# Refining a minibinder against a tetratricopeptide repeat protein

The target was a tetratricopeptide repeat-containing protein from Jiella avicenniae.

Target sequence: MKVREALVAQDPGHSEWRRDLIVSHWHLATVSPAEARGHYSAALTIAEELSTSGRLAPADGGMIEELRRRLAGLDDCEDAGA

Starting binder sequence: SPMTIEEVAAILKKLLEEYVDAIEKFDEAEQNSDKAPEYEAEVLRTRPPELAVAKEFSEMLNA

Predicted complex (target, then binder):
């Protein structure tokens, strides 16, 4: 079955650039811990949009769960810091 | 003189933020105008030439 390969070969919404955005925000979160929540949230939004439109490759499926986990970890720290 | 980790991070942050902004402007142009090719050229111009290096740097910070 080659339907998945055909969908990946087509890039009608610049899925390549969307993945670059996810990666860029991930790196920004790493080098700017004070702004990490905003960057992980932006990356998650983009990853969810790709997933919903069927443009997220199966190999990338784990990134949504990892982004959610990192965001949850930051929320715990912010609540404790009040 | 060698750069600190903070100075490298600031440069990387600026480069990545410019790339993100260019992509967002392309999205808006594609929906609203015939200027999408001009904004596409800006995305290609602003793409960090060493995105693989940014990945390695981030992994080092997480180790």
């Amino acid at each position: 079955m080659k339907v998945r390969e055909a969908l990946v070969a087509q890039d009608p919404g610049h899925s390549e650039w969307r993945r670059d955005l996810i990666v860029s925000h991930w790196h920004l979160a790493t080098v700017s811990p004070a702004e990490a929540r905003g960057h992980y949230s932006a990356a998650l939004t983009i990853a969810e949009e790709l997933s919903t439109s069927g443009r997220l490759a199966p190999a990338d499926g784990g990134m949504i769960e990892e982004l959610r986990r990192r965001l949850a970890g930051l929320d715990d720290c912010e609540d404790a810091g009040a | 003189s060698p750069m600190t980790i903070e100075e490298v991070a600031a440069i990387l942050k600026k480069l990545l933020e410019e790339y993100v902004d260019a992509i967002e402007k392309f999205d808006e142009a594609e929906q609203n105008s015939d200027k999408a090719p001009e904004y596409e050229a800006e995305v290609l111009r602003t793409r960090p030439p060493e995105l693989a290096v940014a990945k390695e740097f981030s992994e080092m910070l997480n180790a």

All structures and binding outcomes here were predicted by computation, and none was measured in an experiment.

## The C-terminal end of helix 2

The first trial made the mutation N62Y near the end of the binder's helix 2, where Asn62 only grazed the target's Thr30 and Arg70. With tyrosine in place, predicted affinity held, and the starting sequence remained the working design. Tyr62 found no steady partner, so its ring probably had little surface to bury. Elsewhere, the binder's Arg47 came to rest against target Glu16, without apparent benefit.

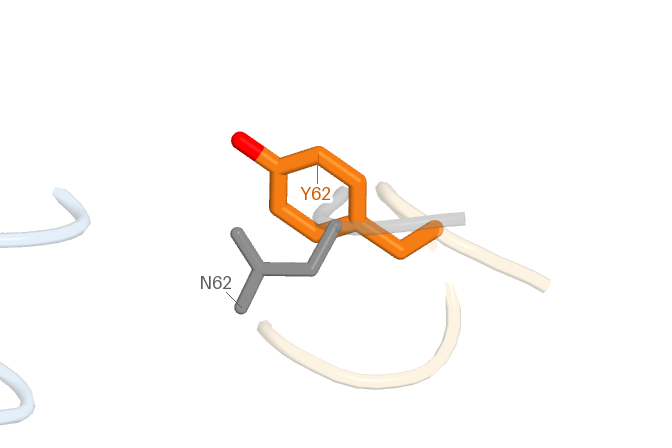
N62Y, with the old binder laid onto the new pose and no target residue near enough to draw; close-ups show the old side chain in gray, the new one in orange and target residues in blue. The close-ups each come from a single predicted structure, whose polar contacts are dashed; some don't hold up in repeat predictions, and the text doesn't count them.

N62F replaced the same lightly engaged asparagine with a purely hydrophobic ring. This variant was expected to bind about as tightly as the working design, and it was not kept. Phe62 also made no lasting contact with the target. On helix 1, the binder's Val20 lost its contact with target His25, seemingly at no cost.

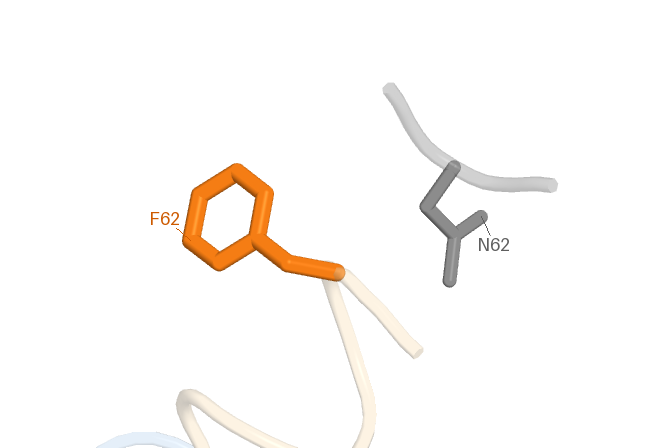
N62F, with the old binder laid onto the new pose and no target residue close enough to appear.

One position earlier, L61I changed a binder leucine that lay against the target's Val31. The binder was predicted to bind much as before, and Leu61 stayed. Ile61, which branches closer to the backbone, only brushed Val31, and binder Val20 again parted from target His25. This hydrophobic contact at the edge of the site appeared to tolerate a looser fit.

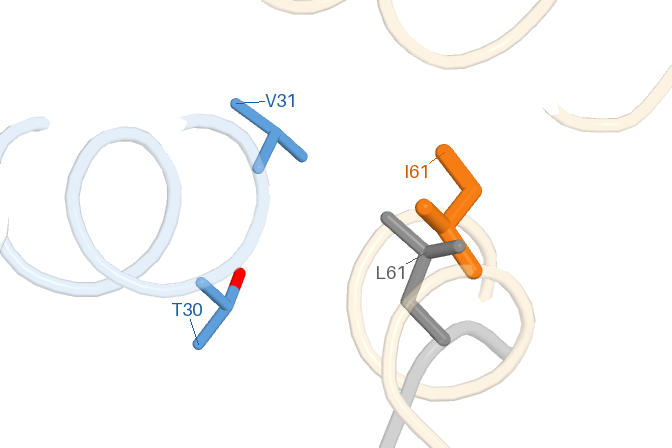
L61I beside the target's Thr30 and Val31.

N62T put a short, branched polar residue where the binder's Asn62 had skimmed target Thr30 and Arg70. Computed affinity stayed level with the working design, which went on unchanged. Thr62 had no steady contact, while binder Val20 let go of target His25 and binder Ala54 of target His27. Neither contact seemed essential in this pose.

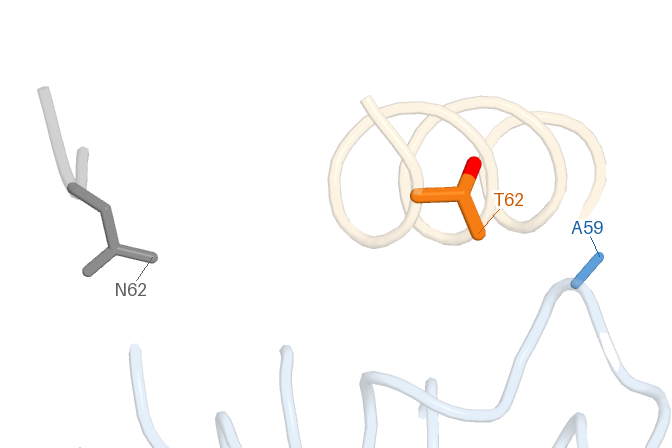
N62T, with the old binder laid onto the new pose and the target's Ala59 drawn.

## The helix faces from target Leu28 to Trp17

The binder's Glu17, on helix 1, leaned on target Leu28 and sat near the like charge of target Glu35. When E17I went into the binder, predicted affinity was about the same, so the mutation was set aside. Ile17 kept the Leu28 contact and removed the charge pairing, while binder Val20 lost target His25. Relieving a repulsion can help, but this one may have been mild, since water screens exposed charges.

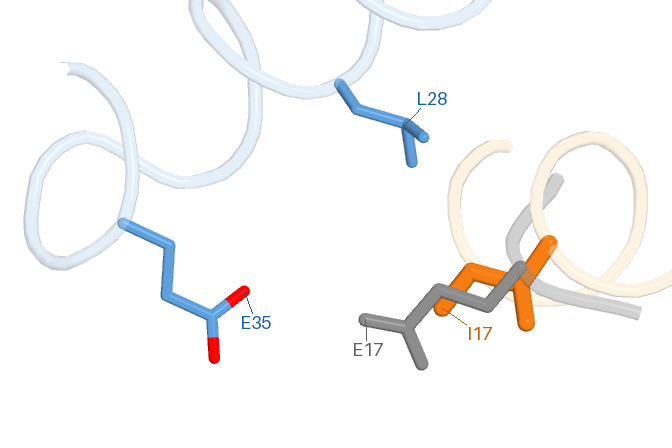
E17I with the target's Leu28 and Glu35.

Farther along helix 1, F26M replaced a binder ring that rested on the target's His14 and Trp17. One would expect this variant to bind just as tightly as the working design, which retained Phe26. Met26 still covered Trp17 but no longer reached His14, and the contact between binder Val20 and target His25 lapsed. A flexible hydrophobic chain on the tryptophan was apparently an adequate substitute.

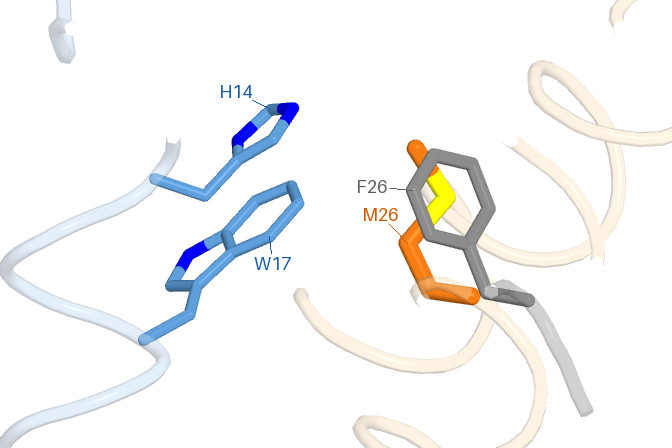
F26M next to the target's His14 and Trp17.

I23A trimmed the binder's Ile23, a helix 1 residue nestled against target Trp17 and Leu21. After this mutation the binder was predicted to bind more loosely, and it was rejected. The variant could not be placed on the target with confidence, so its contacts were unknown. A likely explanation was that alanine's methyl group could not fill the space between the two large hydrophobic side chains.

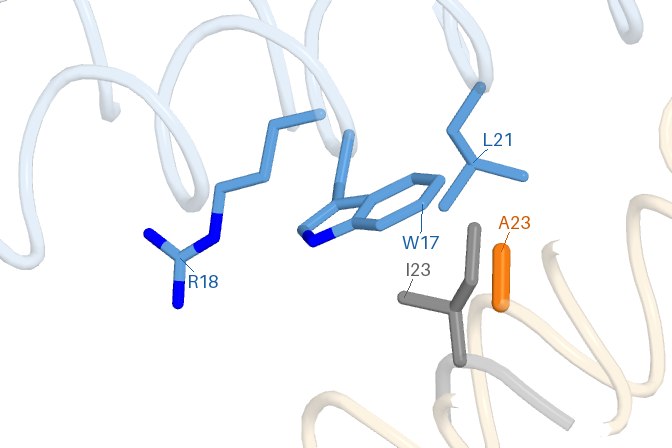
I23A among the target's Trp17, Arg18 and Leu21.

On helix 2, S58N altered a binder serine that hydrogen-bonded to target His27 and touched both His27 and Thr30. Modelled affinity stayed level with the working design, and Ser58 was retained. Asn58 lay against His27 without the hydrogen bond or the Thr30 contact, and binder Val20 drew away from target His25. The serine's bond was probably worth little, as is common where water can take its place.

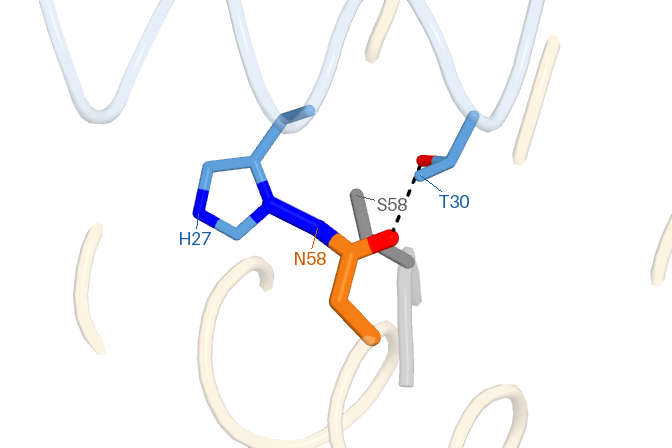
S58N with the target's His27 and Thr30.

Y19N shortened the binder's Tyr19, which reached from helix 1 to lie against target Asp20 and hydrogen-bond to it. With asparagine there, predicted affinity fell, and the tyrosine stayed. No reliable pose emerged for the variant. Asparagine can donate hydrogen bonds, but it probably lacked the reach and broad surface of the ring. This trial could not separate the value of the bond from that of the packing.

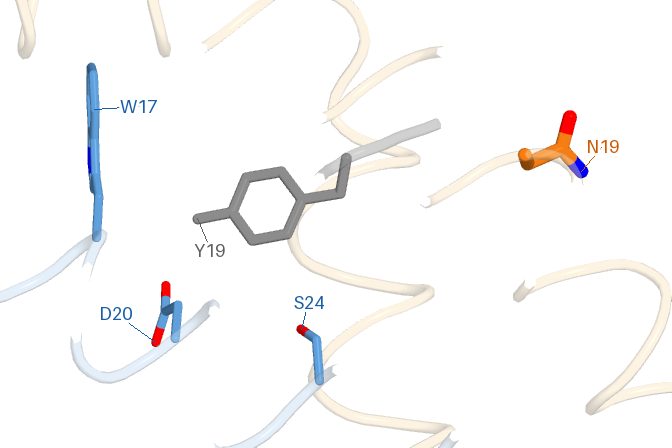
Y19N, with the variant laid onto the earlier design's pose beside the target's Trp17, Asp20 and Ser24.

## Around target His27, Thr30 and Trp17

N62Q lengthened the binder's Asn62, which was in faint contact with target Thr30 and Arg70, by one methylene group. The variant was expected to match the working design in affinity and was not adopted. The added reach gave Gln62 no steady partner, and binder Val20 lost its hold on target His25. An amide at this spot probably faced mostly solvent, whatever its length.

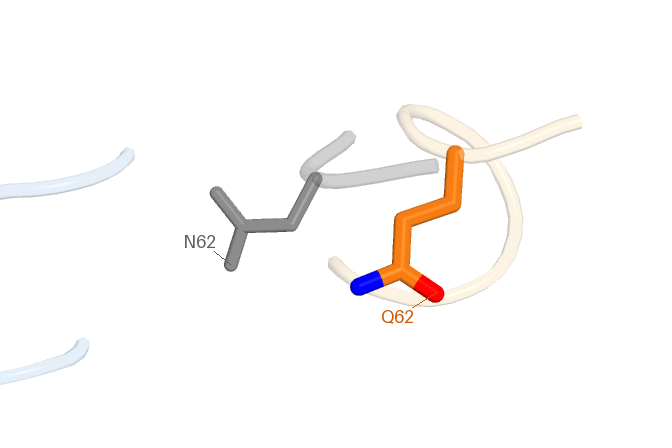
N62Q, with the old binder laid onto the new pose and no target residue within drawing range.

L12Y enlarged a residue on the binder's helix 1 that only just reached target Val31. The binder was predicted to bind about as before, and Leu12 remained. Tyr12 packed against target His27 and hydrogen-bonded to it, while binder Leu51 gained target Val23 and binder Val20 lost target His25. The added contacts did not explain the flat outcome, though the cost of taking polar groups out of water may have offset them.

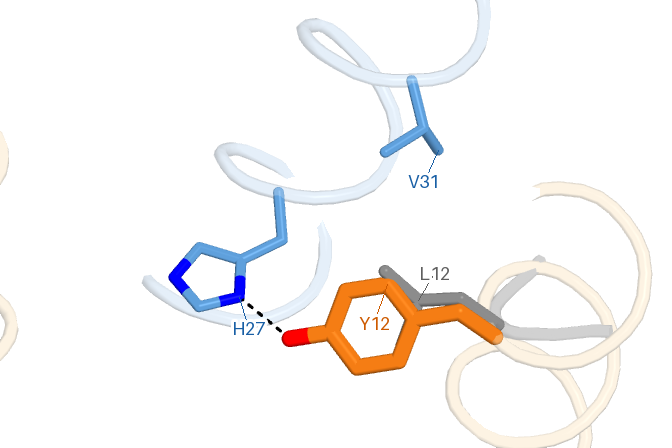
L12Y near the target's His27 and Val31.

A54V added bulk on helix 2, where the binder's Ala54 sat against target His27. The variant's computed affinity stayed about level, leaving the working design as it was. Val54 touched the same histidine without finding another partner, and binder Val20 again separated from target His25. There seemed to be room for the extra methyl groups but no pocket to reward them.

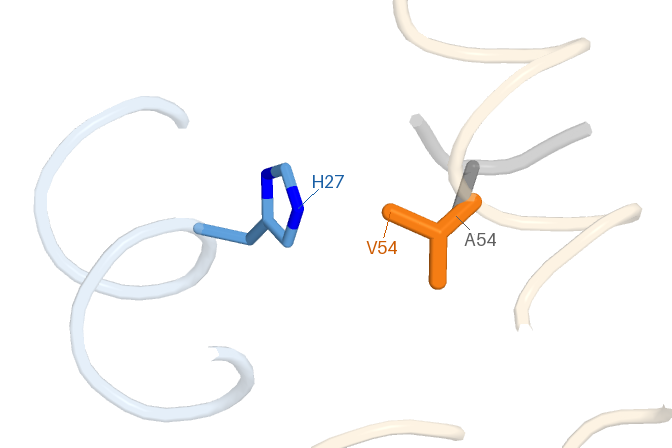
A54V, with the old binder laid onto the new pose and the target's His27 alongside.

V43E introduced a charge on helix 2, where the binder's Val43 lay against target Trp17. Predicted affinity dropped, and the mutation was discarded. The variant's position on the target was too uncertain for contacts to be read. A carboxylate pressed against the tryptophan would probably give up water without an adequate partner in return, whereas valine's nonpolar surface suited the ring.

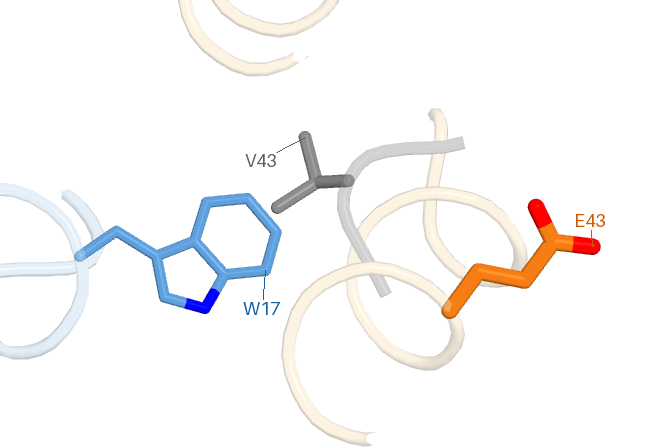
V43E, with the variant laid onto the earlier design's pose next to the target's Trp17.

N62M placed a long, flexible hydrophobic chain where the binder's Asn62 had grazed target Thr30 and Arg70. One would expect this variant to bind about as tightly as the working design, and it was passed over. Met62 did settle against Thr30, while binder Val20 lost target His25. With aromatic, polar and hydrophobic replacements all faring alike, position 62 appeared too peripheral to matter much.

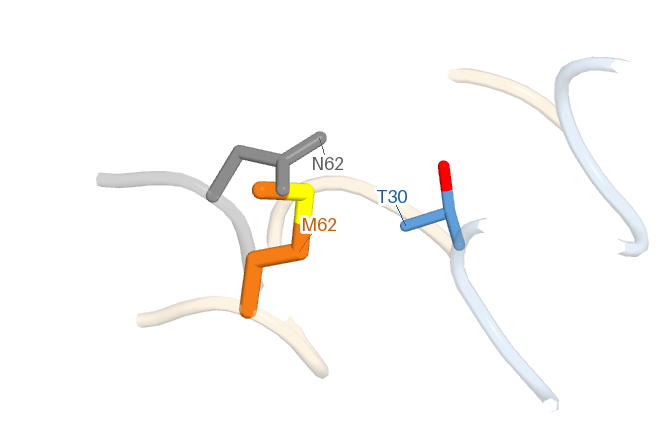
N62M, with the old binder laid onto the new pose and the target's Thr30 drawn.

## The contact with target Arg18

The binder's Asp27, on helix 1, formed a salt bridge with target Arg18, and D27N removed its charge while keeping its shape. The binder was predicted to bind as before, and the aspartate was retained. Asn27 lost the bridge and only brushed target Leu21, and binder Val20 no longer met target His25. The ion pair probably gained little over the interactions each charge could make with water.

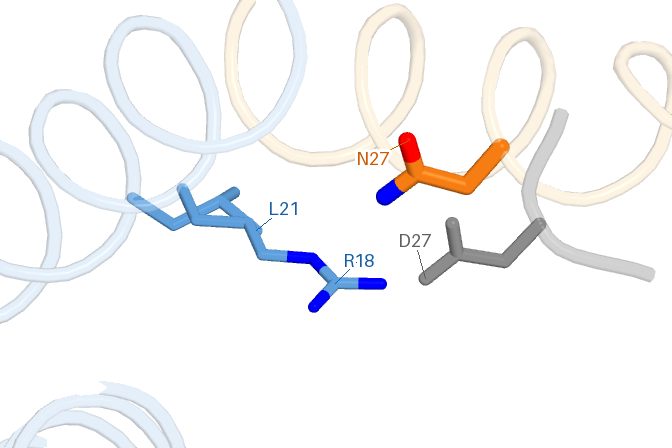
D27N with the target's Arg18 and Leu21.

D27S replaced the same salt-bridging aspartate with a small hydroxyl-bearing residue. Modelled affinity again stayed level, so the starting sequence was still the working design. Ser27 hydrogen-bonded to target Arg18, and the contact of binder Val20 with target His25 was absent. Since a salt bridge, a neutral hydrogen bond and no bond at all fared similarly, this pairing seemed optional.

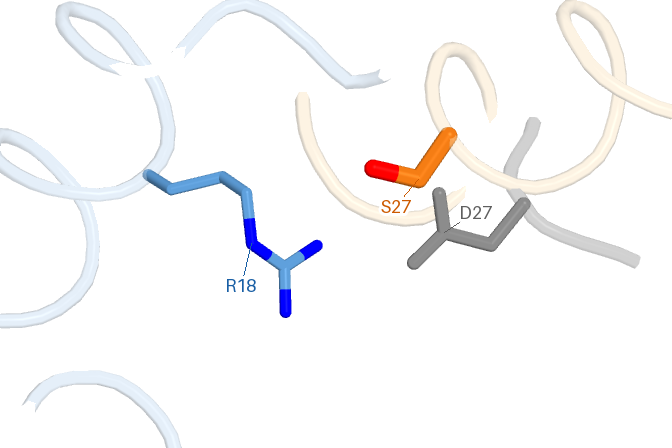
D27S facing the target's Arg18.

## Helix 2 and the surface around target Leu21 and Ser24

P37K changed a proline in the binder's helix 2 that had no steady contact with the target. With lysine in its place, predicted affinity rose sharply, and this variant became the working design.

Lys37 made no steady contact either, but the binder shifted on the target. Binder Leu12 moved onto target Leu28, while binder Leu16 left Leu28 and picked up target Leu21 and His25. Binder Glu17 withdrew from both target Leu28 and the like-charged Glu35. The effect was therefore probably indirect. Proline restricts the backbone and lacks the amide hydrogen used in helical bonding, so replacing it may have let the helices settle differently and seat their leucines better.

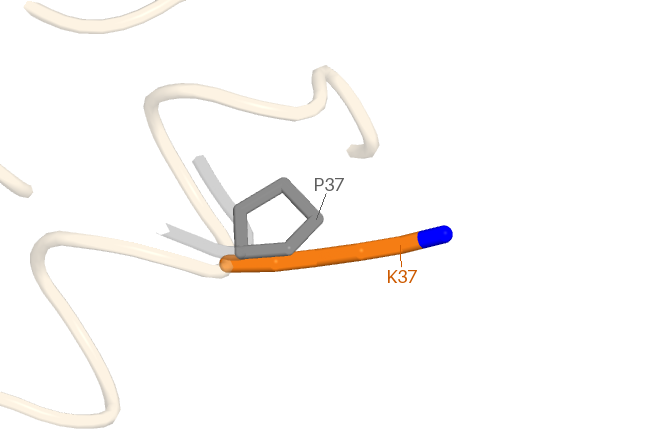
P37K, with the old binder laid onto the new pose and no target residue near enough to show.

In the new working design, the binder's Glu50 on helix 2 hydrogen-bonded to target Ser24, and E50D shortened it by one methylene group. This variant was expected to bind far more weakly, so the design carrying P37K alone went forward.

Asp50 had no steady contact, and the pose moved again. Binder Leu12 lost target Leu28, and binder Leu16 traded target Leu21 and His25 for Leu28. Binder Glu17 returned to target Leu28 and the vicinity of Glu35. In effect, the contact changes that came with P37K were undone. Because the charge was unchanged, the likely cause was length: glutamate could reach Ser24 and may thereby have held the more favorable pose.

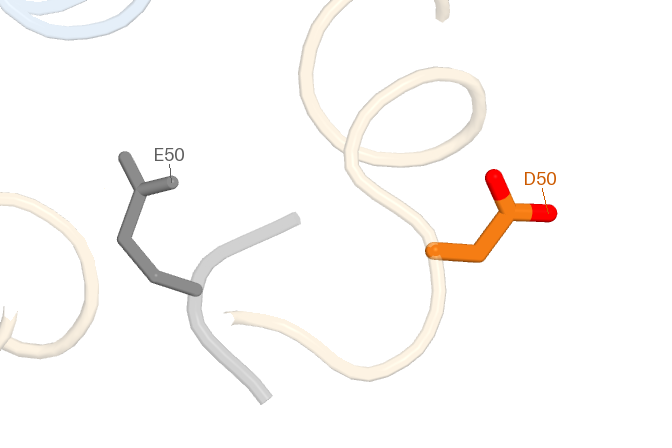
E50D, with the old binder laid onto the new pose and no target residue close enough to include.

V20A reduced the binder's Val20, which in the working design rested on target Leu21 from helix 1. After this mutation the binder was predicted to bind tighter, and the variant became the working design. Ala20 still touched Leu21, so the contacts alone did not explain the gain. Alanine favors a helix more than valine does, and its smaller size may have eased the fit against the target.

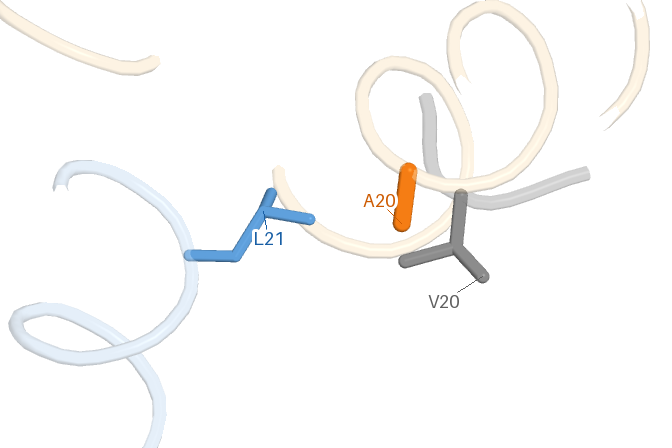
V20A against the target's Leu21.

## The complete interface

The best design overall carried P37K+V20A. It was predicted to bind far better than the starting binder, with a confidently modelled interface.

Final binder sequence: SPMTIEEVAAILKKLLEEYADAIEKFDEAEQNSDKAKEYEAEVLRTRPPELAVAKEFSEMLNA

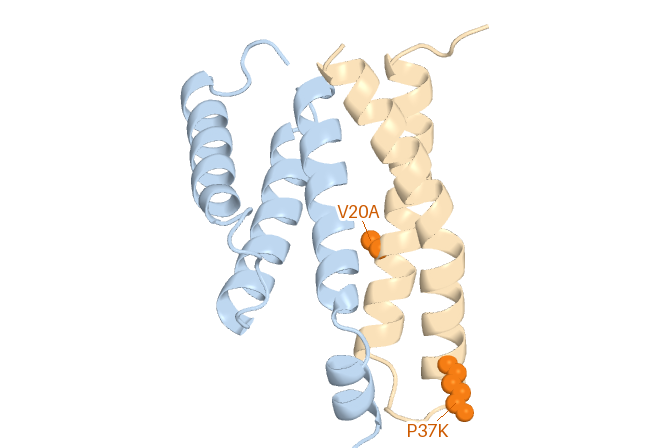
The whole final complex, with the target in pale blue, the binder in pale orange and the side chains that differ from the start as orange spheres.

The predictions favored firm hydrophobic cover over the target's Trp17 and Leu21. Binder Ile23 lay on both and Val43 on Trp17, and shrinking the former or charging the latter weakened predicted binding. Binder position 26 accepted phenylalanine or methionine, while at position 20 alanine was preferred to valine in the shifted pose. Farther along, binder Leu16 covered target Leu21, Ser24 and His25, and Leu12 covered Ser24 and Leu28. Binder Phe57 and Leu61 lay over target His27 and Val31, with Ile5 also on Val31.

Among polar contacts, the predictions favored side chains with enough reach: binder Tyr19 to target Asp20, and binder Glu50 to target Ser24. Shorter replacements at either position were unfavorable. Salt bridges from binder Arg47 to target Asp20 and from binder Lys13 to target Glu35 were present in the final model, but their worth was not tested.

Away from the contact surface, the predictions favored lysine over proline at binder position 37, probably through its effect on how the binder sat. They offered little reward for changes at binder positions 17, 27, 54, 58, 61 and 62, or for a tyrosine at 12, though all of these were tried only before the pose shifted.